# Substitutions in a nanobody designed against a Bacteroides DUF4325 protein

Target, a DUF4325 domain-containing protein from Bacteroides (possibly a single domain of it): MKNVVLLKDILKDNQYPEAGVLLFKIAKEAIDNGETLILNMCEVESVPTVFMNTSFGELIASYGVEKTKKVFLFKSITKAQVQRIRKYFADYENIVMKKD

Starting nanobody (VHH): QVQLQESGGGLVQAGGSLRLSCAASGSGFSIYYAGWYRQAPGKQRELVAHSYSSGSTGYADSVKGRFTISRDNAKNTVYLQMNSLKPEDTAVYYCNAILRSSSGTFRIYWGQGTQVTVSS

Predicted structure:
Amino acid sequence: MKNVVLLKDILKDNQYPEAGVLLFKIAKEAIDNGETLILNMCEVESVPTVFMNTSFGELIASYGVEKTKKVFLFKSITKAQVQRIRKYFADYENIVMKKD
Amino acid sequence: QVQLQESGGGLVQAGGSLRLSCAASGSGFSIYYAGWYRQAPGKQRELVAHSYSSGSTGYADSVKGRFTISRDNAKNTVYLQMNSLKPEDTAVYYCNAILRSSSGTFRIYWGQGTQVTVSS
């Protein structure tokens, strides 16, 4: 069964830290069930770092980078947004490795 | 159009019990995640208890052993059984739910809140 999040709806109704926590809650259970999650980026103008910290960042802290990358299937995403999200994941890996 | 309706709040003496209910109106969905939050005057809203569809549950340390979250999926209703209530449990209690439609789309809802007042 497909799992779909319309990101615009989460961002419209919530402040960015809370919106990120909500995405985390959805994705956490998808990972635990061995499922994937379609993240539909239609009409999303920006993906603020604070949102990524409470969503992608918390998922990476809980499951690691690879499981976090694999749970998401992006739809309607721009090239610029792809590059921004890829950089976020890369920067997170560098920070974690430099601490140890 | 889905709405969350909270009920079961009220005034109770310390040591008493209340059961809160959060009913999701409508059909064509399942409860993927449900959480109870509370907010006392002058404080930030805090998570009290939550339940995932997997059966995983969690509680704030301040309520462990006294509060129990449960659900009735046939009624699309989530419950918070609150036992051994203390004056410090006084707050507005909010239901938060993440619902999954039959097409697999997630929607997030908050209830309007229900007042719980515990007198000494």

The target site comprised helical residues D9, I10, L22, K25, I26 and E29, strand residues N3, V4, V5 and L37, and loop residues M1, K2, D13 and N14. Numbering is sequential along each chain and follows no antibody scheme. All structures and binding effects here were computed rather than measured, and could be mistaken.

## 1. F106Y

In the starting nanobody, F106 in CDR3 lay against target N3, V5, I26 and L37 and formed a backbone hydrogen bond with V4. With tyrosine there, the mutant came out behind in the prediction. It had no reliable pose, perhaps because the added hydroxyl suited these largely nonpolar surroundings poorly. The start remained the running best.

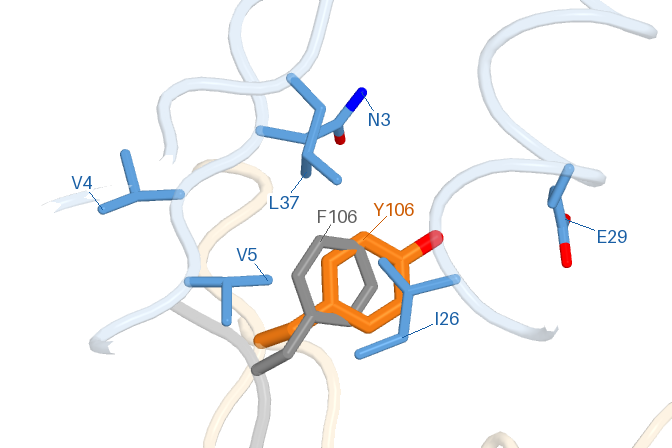
Binder F106Y near target N3, V5, I26 and L37, with the old side chain gray, the new one orange and target residues blue. Throughout, dashed lines are the polar contacts of just the one model drawn; the discussion ignores those that don't recur across predictions.

## 2. R100K and F106W

These substitutions replaced CDR3 residues R100, which touched target M1 and hydrogen-bonded to N3, and F106, beside the target strand. The mutant was predicted to bind much more tightly and became the running best.

K100 kept the N3 bond but left M1. W106 retained the V4 backbone bond, added a hydrogen bond to N3, and contacted N3, V4, V5, I26 and E29. Binder Y52 also gained a bond to target K25, while Y33 lost one. Tryptophan's broad ring and NH donor plausibly suited this partly polar patch, although the paired change could not assign credit.

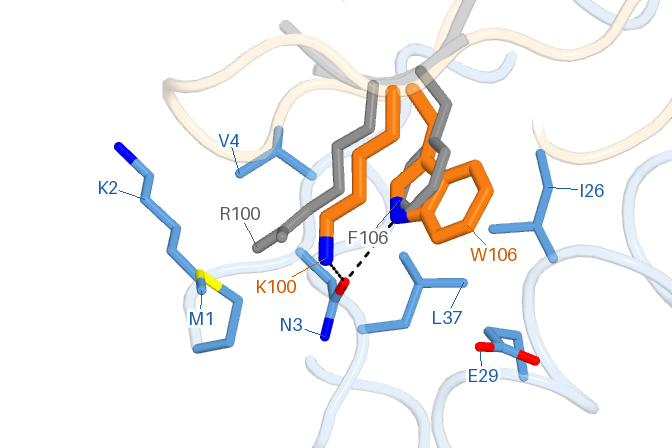
Binder R100K and F106W with target M1, N3, V4, I26 and E29.

## 3. T105W and W106Y

Binder T105 only grazed target V4, whereas its CDR3 neighbor W106 bridged strand and helix. Predicted binding was sharply reduced, and the running best stood. No dependable pose emerged, so the cost of shrinking residue 106 could not be separated from that of enlarging 105.

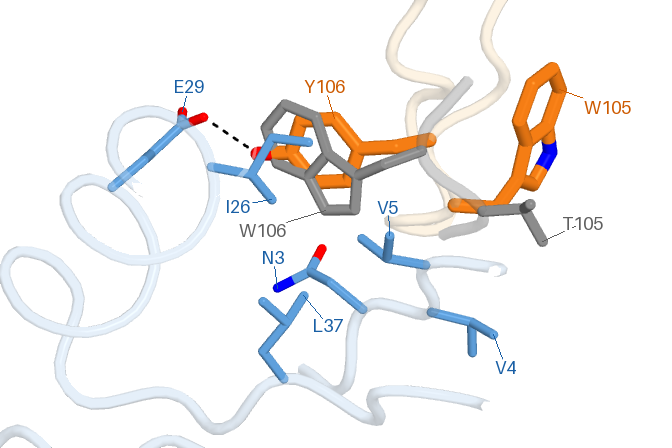
Binder T105W and W106Y near target N3, V4, V5 and I26.

## 4. I98R and G104R

In CDR3, I98 rested on target L22, K25 and I26, and G104 bonded to the V4 backbone. The double arginine mutant fell far behind in the prediction and was dropped. Its placement was uncertain. A positive charge beside K25 and nonpolar helix residues could have been unfavorable, as could losing glycine's flexibility.

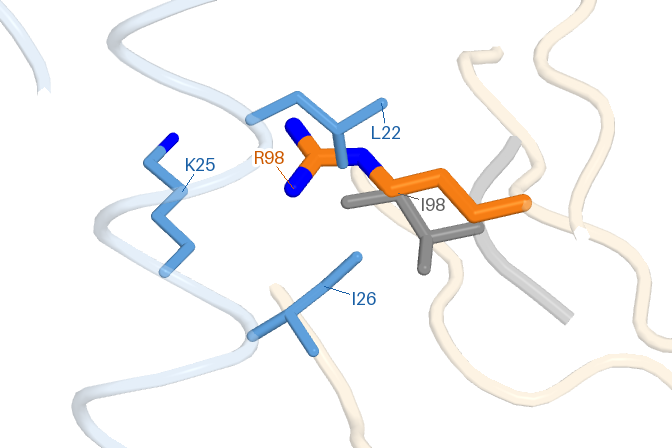
Binder I98R with target L22, K25 and I26.

## 5. I108T

I108, also in CDR3, covered target I10, L22 and I26. The threonine mutant was predicted to bind much more weakly and was not kept. No convincing complex was modelled. Threonine is branched like isoleucine but smaller and polar, and probably matched this hydrophobic patch poorly.

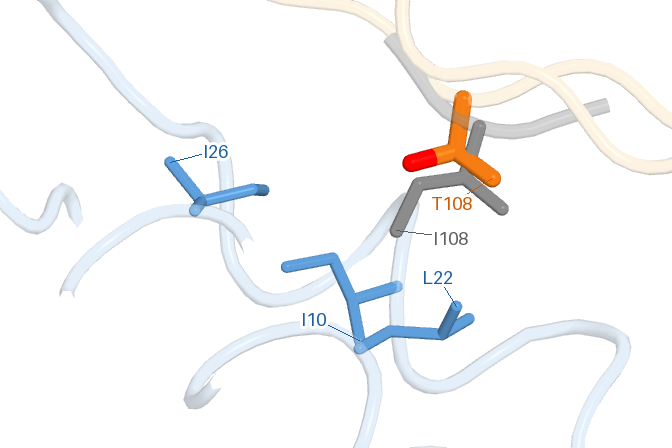
Binder I108T with target I10, L22 and I26.

## 6. Y32F and R107K

Y32 in CDR1 touched and hydrogen-bonded to target E29, while R107 in CDR3 formed a salt bridge with D9. Predicted binding improved, and both substitutions entered the running best.

F32 gave up the hydrogen bond but lay against both K25 and E29, and K107 preserved the salt bridge. Ring contact with the carbon portions of those charged side chains may have outweighed the lost bond, though neither substitution was tested alone.

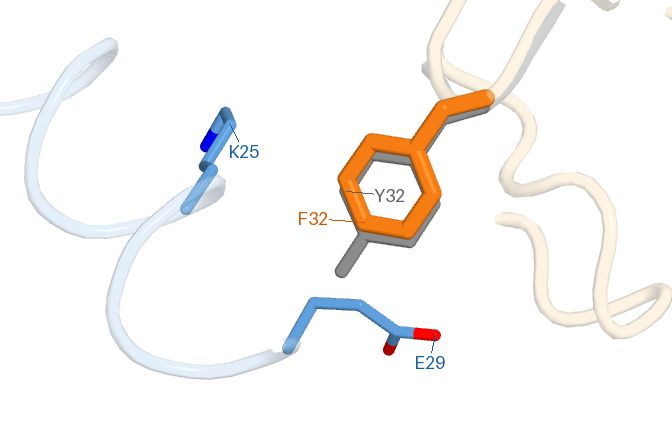
Binder Y32F with target K25 and E29.

## 7. W106F

Binder W106 contacted target N3, V5, I26 and E29 and hydrogen-bonded to N3 and the V4 backbone. Restoring phenylalanine put the mutant far behind in the prediction, so tryptophan stayed.

The mutant lacked a trustworthy pose. This single reversal showed that the prediction depended on tryptophan in this background, presumably for its larger surface, its NH, or both.

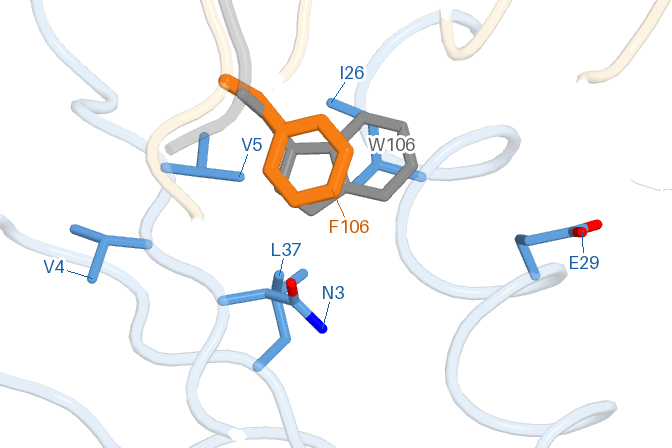
Binder W106F near target N3, V5, I26 and E29.

## 8. W106Y and I108A

Binder W106 spanned target N3, V5, I26 and E29, and I108 covered I10, L22 and I26. With both made smaller, predicted binding was greatly reduced, and the running best was retained.

Y106 kept both hydrogen bonds but lost E29, and A108 reached only L22. The binder's framework also lost a salt bridge from R45 to target E18 and a hydrogen bond from W110 to N14. The bonds at 106 were apparently insufficient once the surrounding packing thinned.

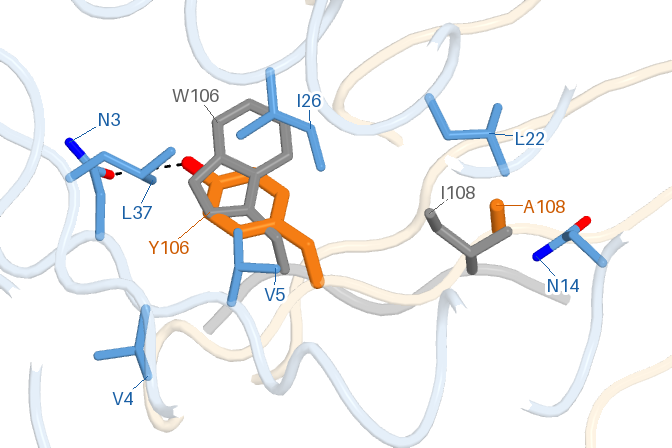
Binder W106Y and I108A with target N3, V5, L22 and I26.

## 9. I98W

Tryptophan replaced binder I98, which sat against target L22, K25 and I26. Much weaker binding was predicted, and isoleucine stayed. The mutant could not be placed with confidence. Its ring, though hydrophobic, was probably the wrong shape or too large for the space against the helix.

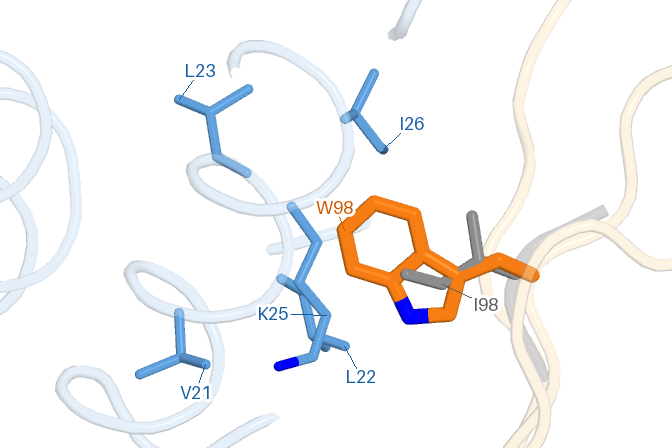
Binder I98W, laid onto the earlier design's pose, with target L22, K25 and I26.

## 10. F32A

The ring of binder F32 lay across target K25 and E29. The alanine mutant came out behind in the prediction and was set aside.

A32 touched only E29, and the pose shifted. Binder Y33 and Y37 gained hydrogen bonds to K25, but Y52 lost its own, I98 left L22, and R45 lost its salt bridge to E18. The ring may therefore have helped orient the whole nanobody.

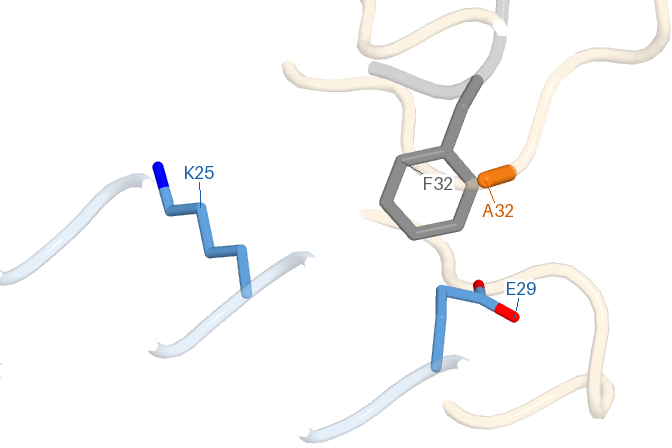
Binder F32A with target K25 and E29.

## 11. Y33E and Y52N

Y33 in CDR1 and Y52 in CDR2 both leaned on target K25, with Y52 also hydrogen-bonding to it. Predicted binding dropped steeply, leaving the running best in place. No reliable pose was found. Although glutamate could in principle pair with lysine, the result suggested that aromatic packing served K25 better than these smaller polar groups.

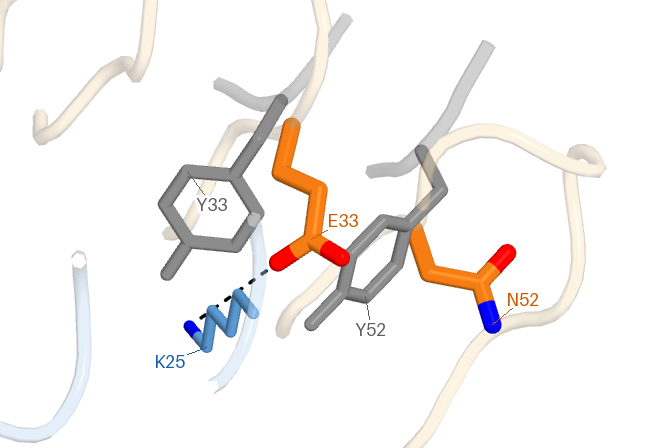
Binder Y33E and Y52N with target K25.

## 12. I98G and W106Y

Binder I98 contacted target L22, K25 and I26, and W106 joined N3 and V5 to I26 and E29. This mutant was predicted to bind far more weakly and was discarded.

In a shifted pose, G98 made no stable contact. Y106 kept the V4 backbone bond and reached L37, but lost E29 and the N3 hydrogen bond. The salt bridge from binder K107 to target D9 also disappeared. Either substitution could have loosened the fit against the helix.

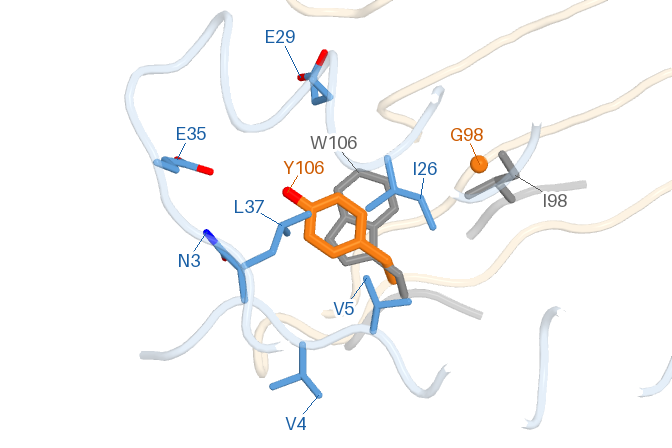
Binder I98G and W106Y with target N3, V5, I26 and E29.

## 13. I98M

Methionine was tried in place of binder I98, against target L22, K25 and I26. The mutant trailed by a wide margin in the prediction, and I98 was kept. Its pose was unresolved. Since methionine is nonpolar and similar in size, isoleucine's compact, branched shape seemed to matter beyond hydrophobicity.

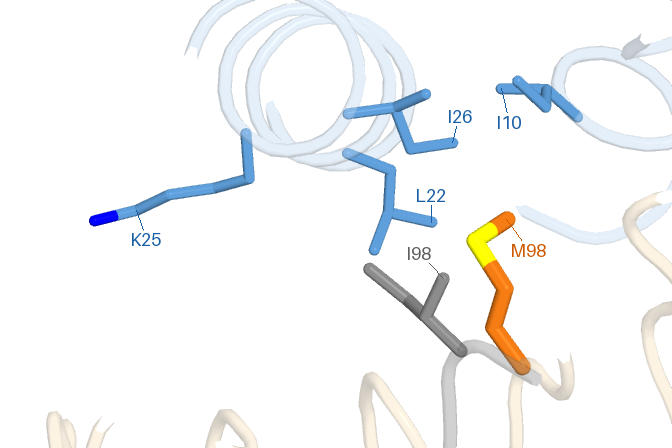
Binder I98M with target L22, K25 and I26.

## 14. Y52Q and T105M

Binder Y52 touched and hydrogen-bonded to target K25, while T105 merely brushed V4. Predicted binding was strongly reduced, so neither substitution was carried forward.

M105 made contact with V4, but Q52 had no consistent hold on the target. Losing the ring beside K25 was the likelier cause, although a penalty from methionine could not be excluded.

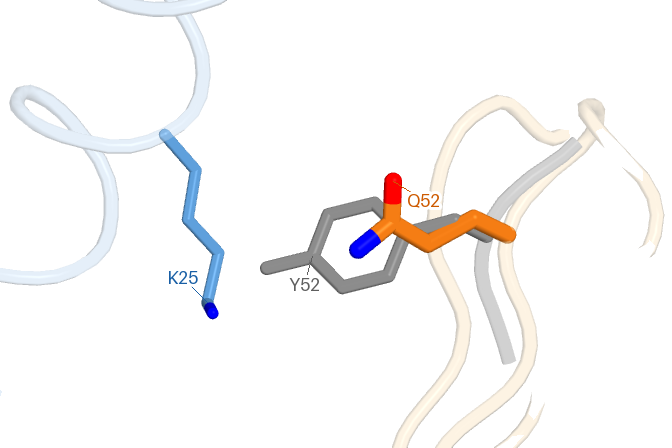
Binder Y52Q with target K25.

## 15. I108P

Proline replaced binder I108, which covered target I10, L22 and I26. The mutant came out ahead in the prediction and became the running best.

P108 kept I10 and L22 and exchanged I26 for D9, which binder K107 now also lay against. Hydrogen bonds from binder Y52 to K25 and from K100 to N3 were lost. Unlike threonine, proline offered a wholly nonpolar side chain, and it may have stiffened CDR3 favorably. The contacts alone did not explain the gain.

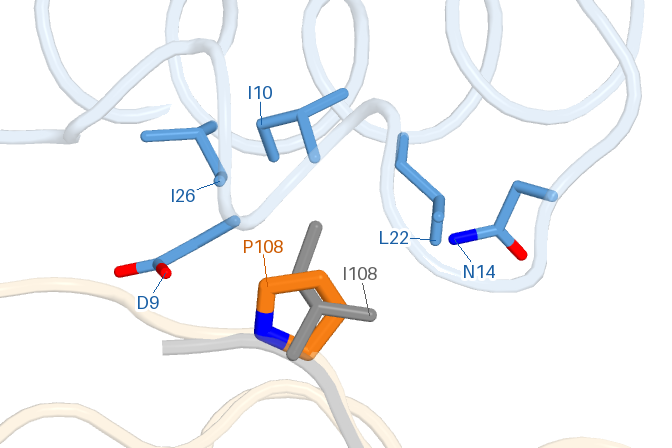
Binder I108P with target D9, I10, L22 and I26.

## 16. K100A and S103R

In CDR3, K100 now only skimmed target M1 and N3, and S103 scarcely met K2. The mutant was predicted to bind much more weakly and was not adopted. It gave no dependable pose, and such light contacts did not account for the loss. Repulsion between R103 and target K2, or an altered loop shape, was possible.

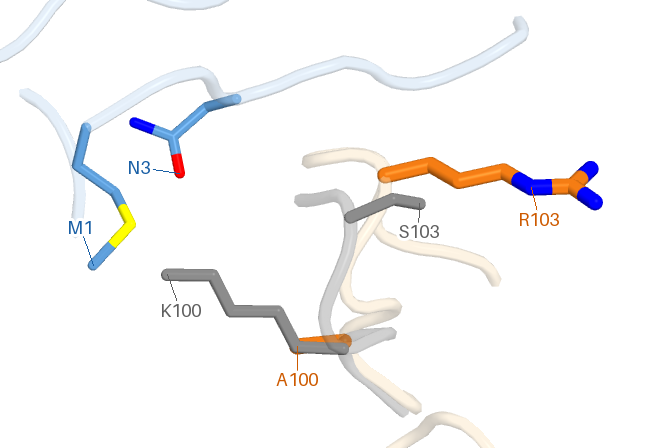
Binder K100A and S103R, laid onto the earlier design's pose, with target M1 and N3.

## The overall best and the target's preferences

Mutant 15 was the overall best, carrying Y32F, R100K, F106W, R107K and I108P. It came out far ahead of the start in the prediction, with a confidently modelled interface.

Final nanobody: QVQLQESGGGLVQAGGSLRLSCAASGSGFSIFYAGWYRQAPGKQRELVAHSYSSGSTGYADSVKGRFTISRDNAKNTVYLQMNSLKPEDTAVYYCNAILKSSSGTWKPYWGQGTQVTVSS

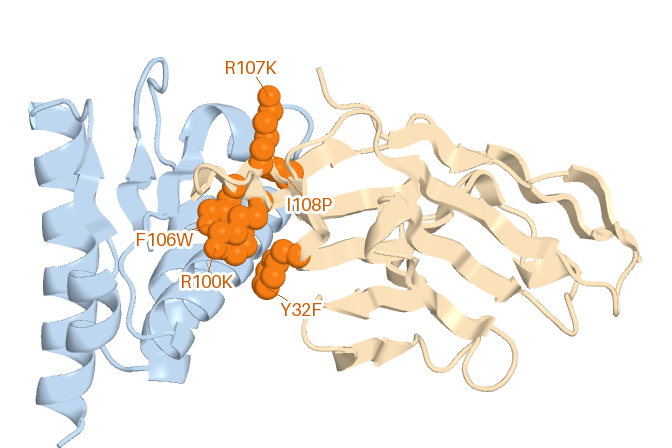
The final complex, with the target pale blue, the binder pale orange and side chains that differ from the start as orange spheres.

The predictions favored a CDR3 that paired with the target's V4 backbone through G104 and W106, with tryptophan bonding to N3 and covering V5, I26 and E29. Against the helices, they favored branched isoleucine at binder 98 for target L22, K25 and I26, and proline, ahead of isoleucine, at 108 for I10 and L22. Aromatic rings at binder 32, 33 and 52 surrounded target K25, with F32 also reaching E29. Binder K107 lay beside target D9, and framework W110 bonded to N14.

The predictions disfavored smaller rings at 106, threonine at 108, and tryptophan or methionine at 98. Stripping the rings around K25 also fared poorly, as did paired substitutions that introduced arginine at 98, 103 or 104, though most of those effects were not isolated. Overall, well-fitted packing appeared to count for more than any individual side-chain hydrogen bond.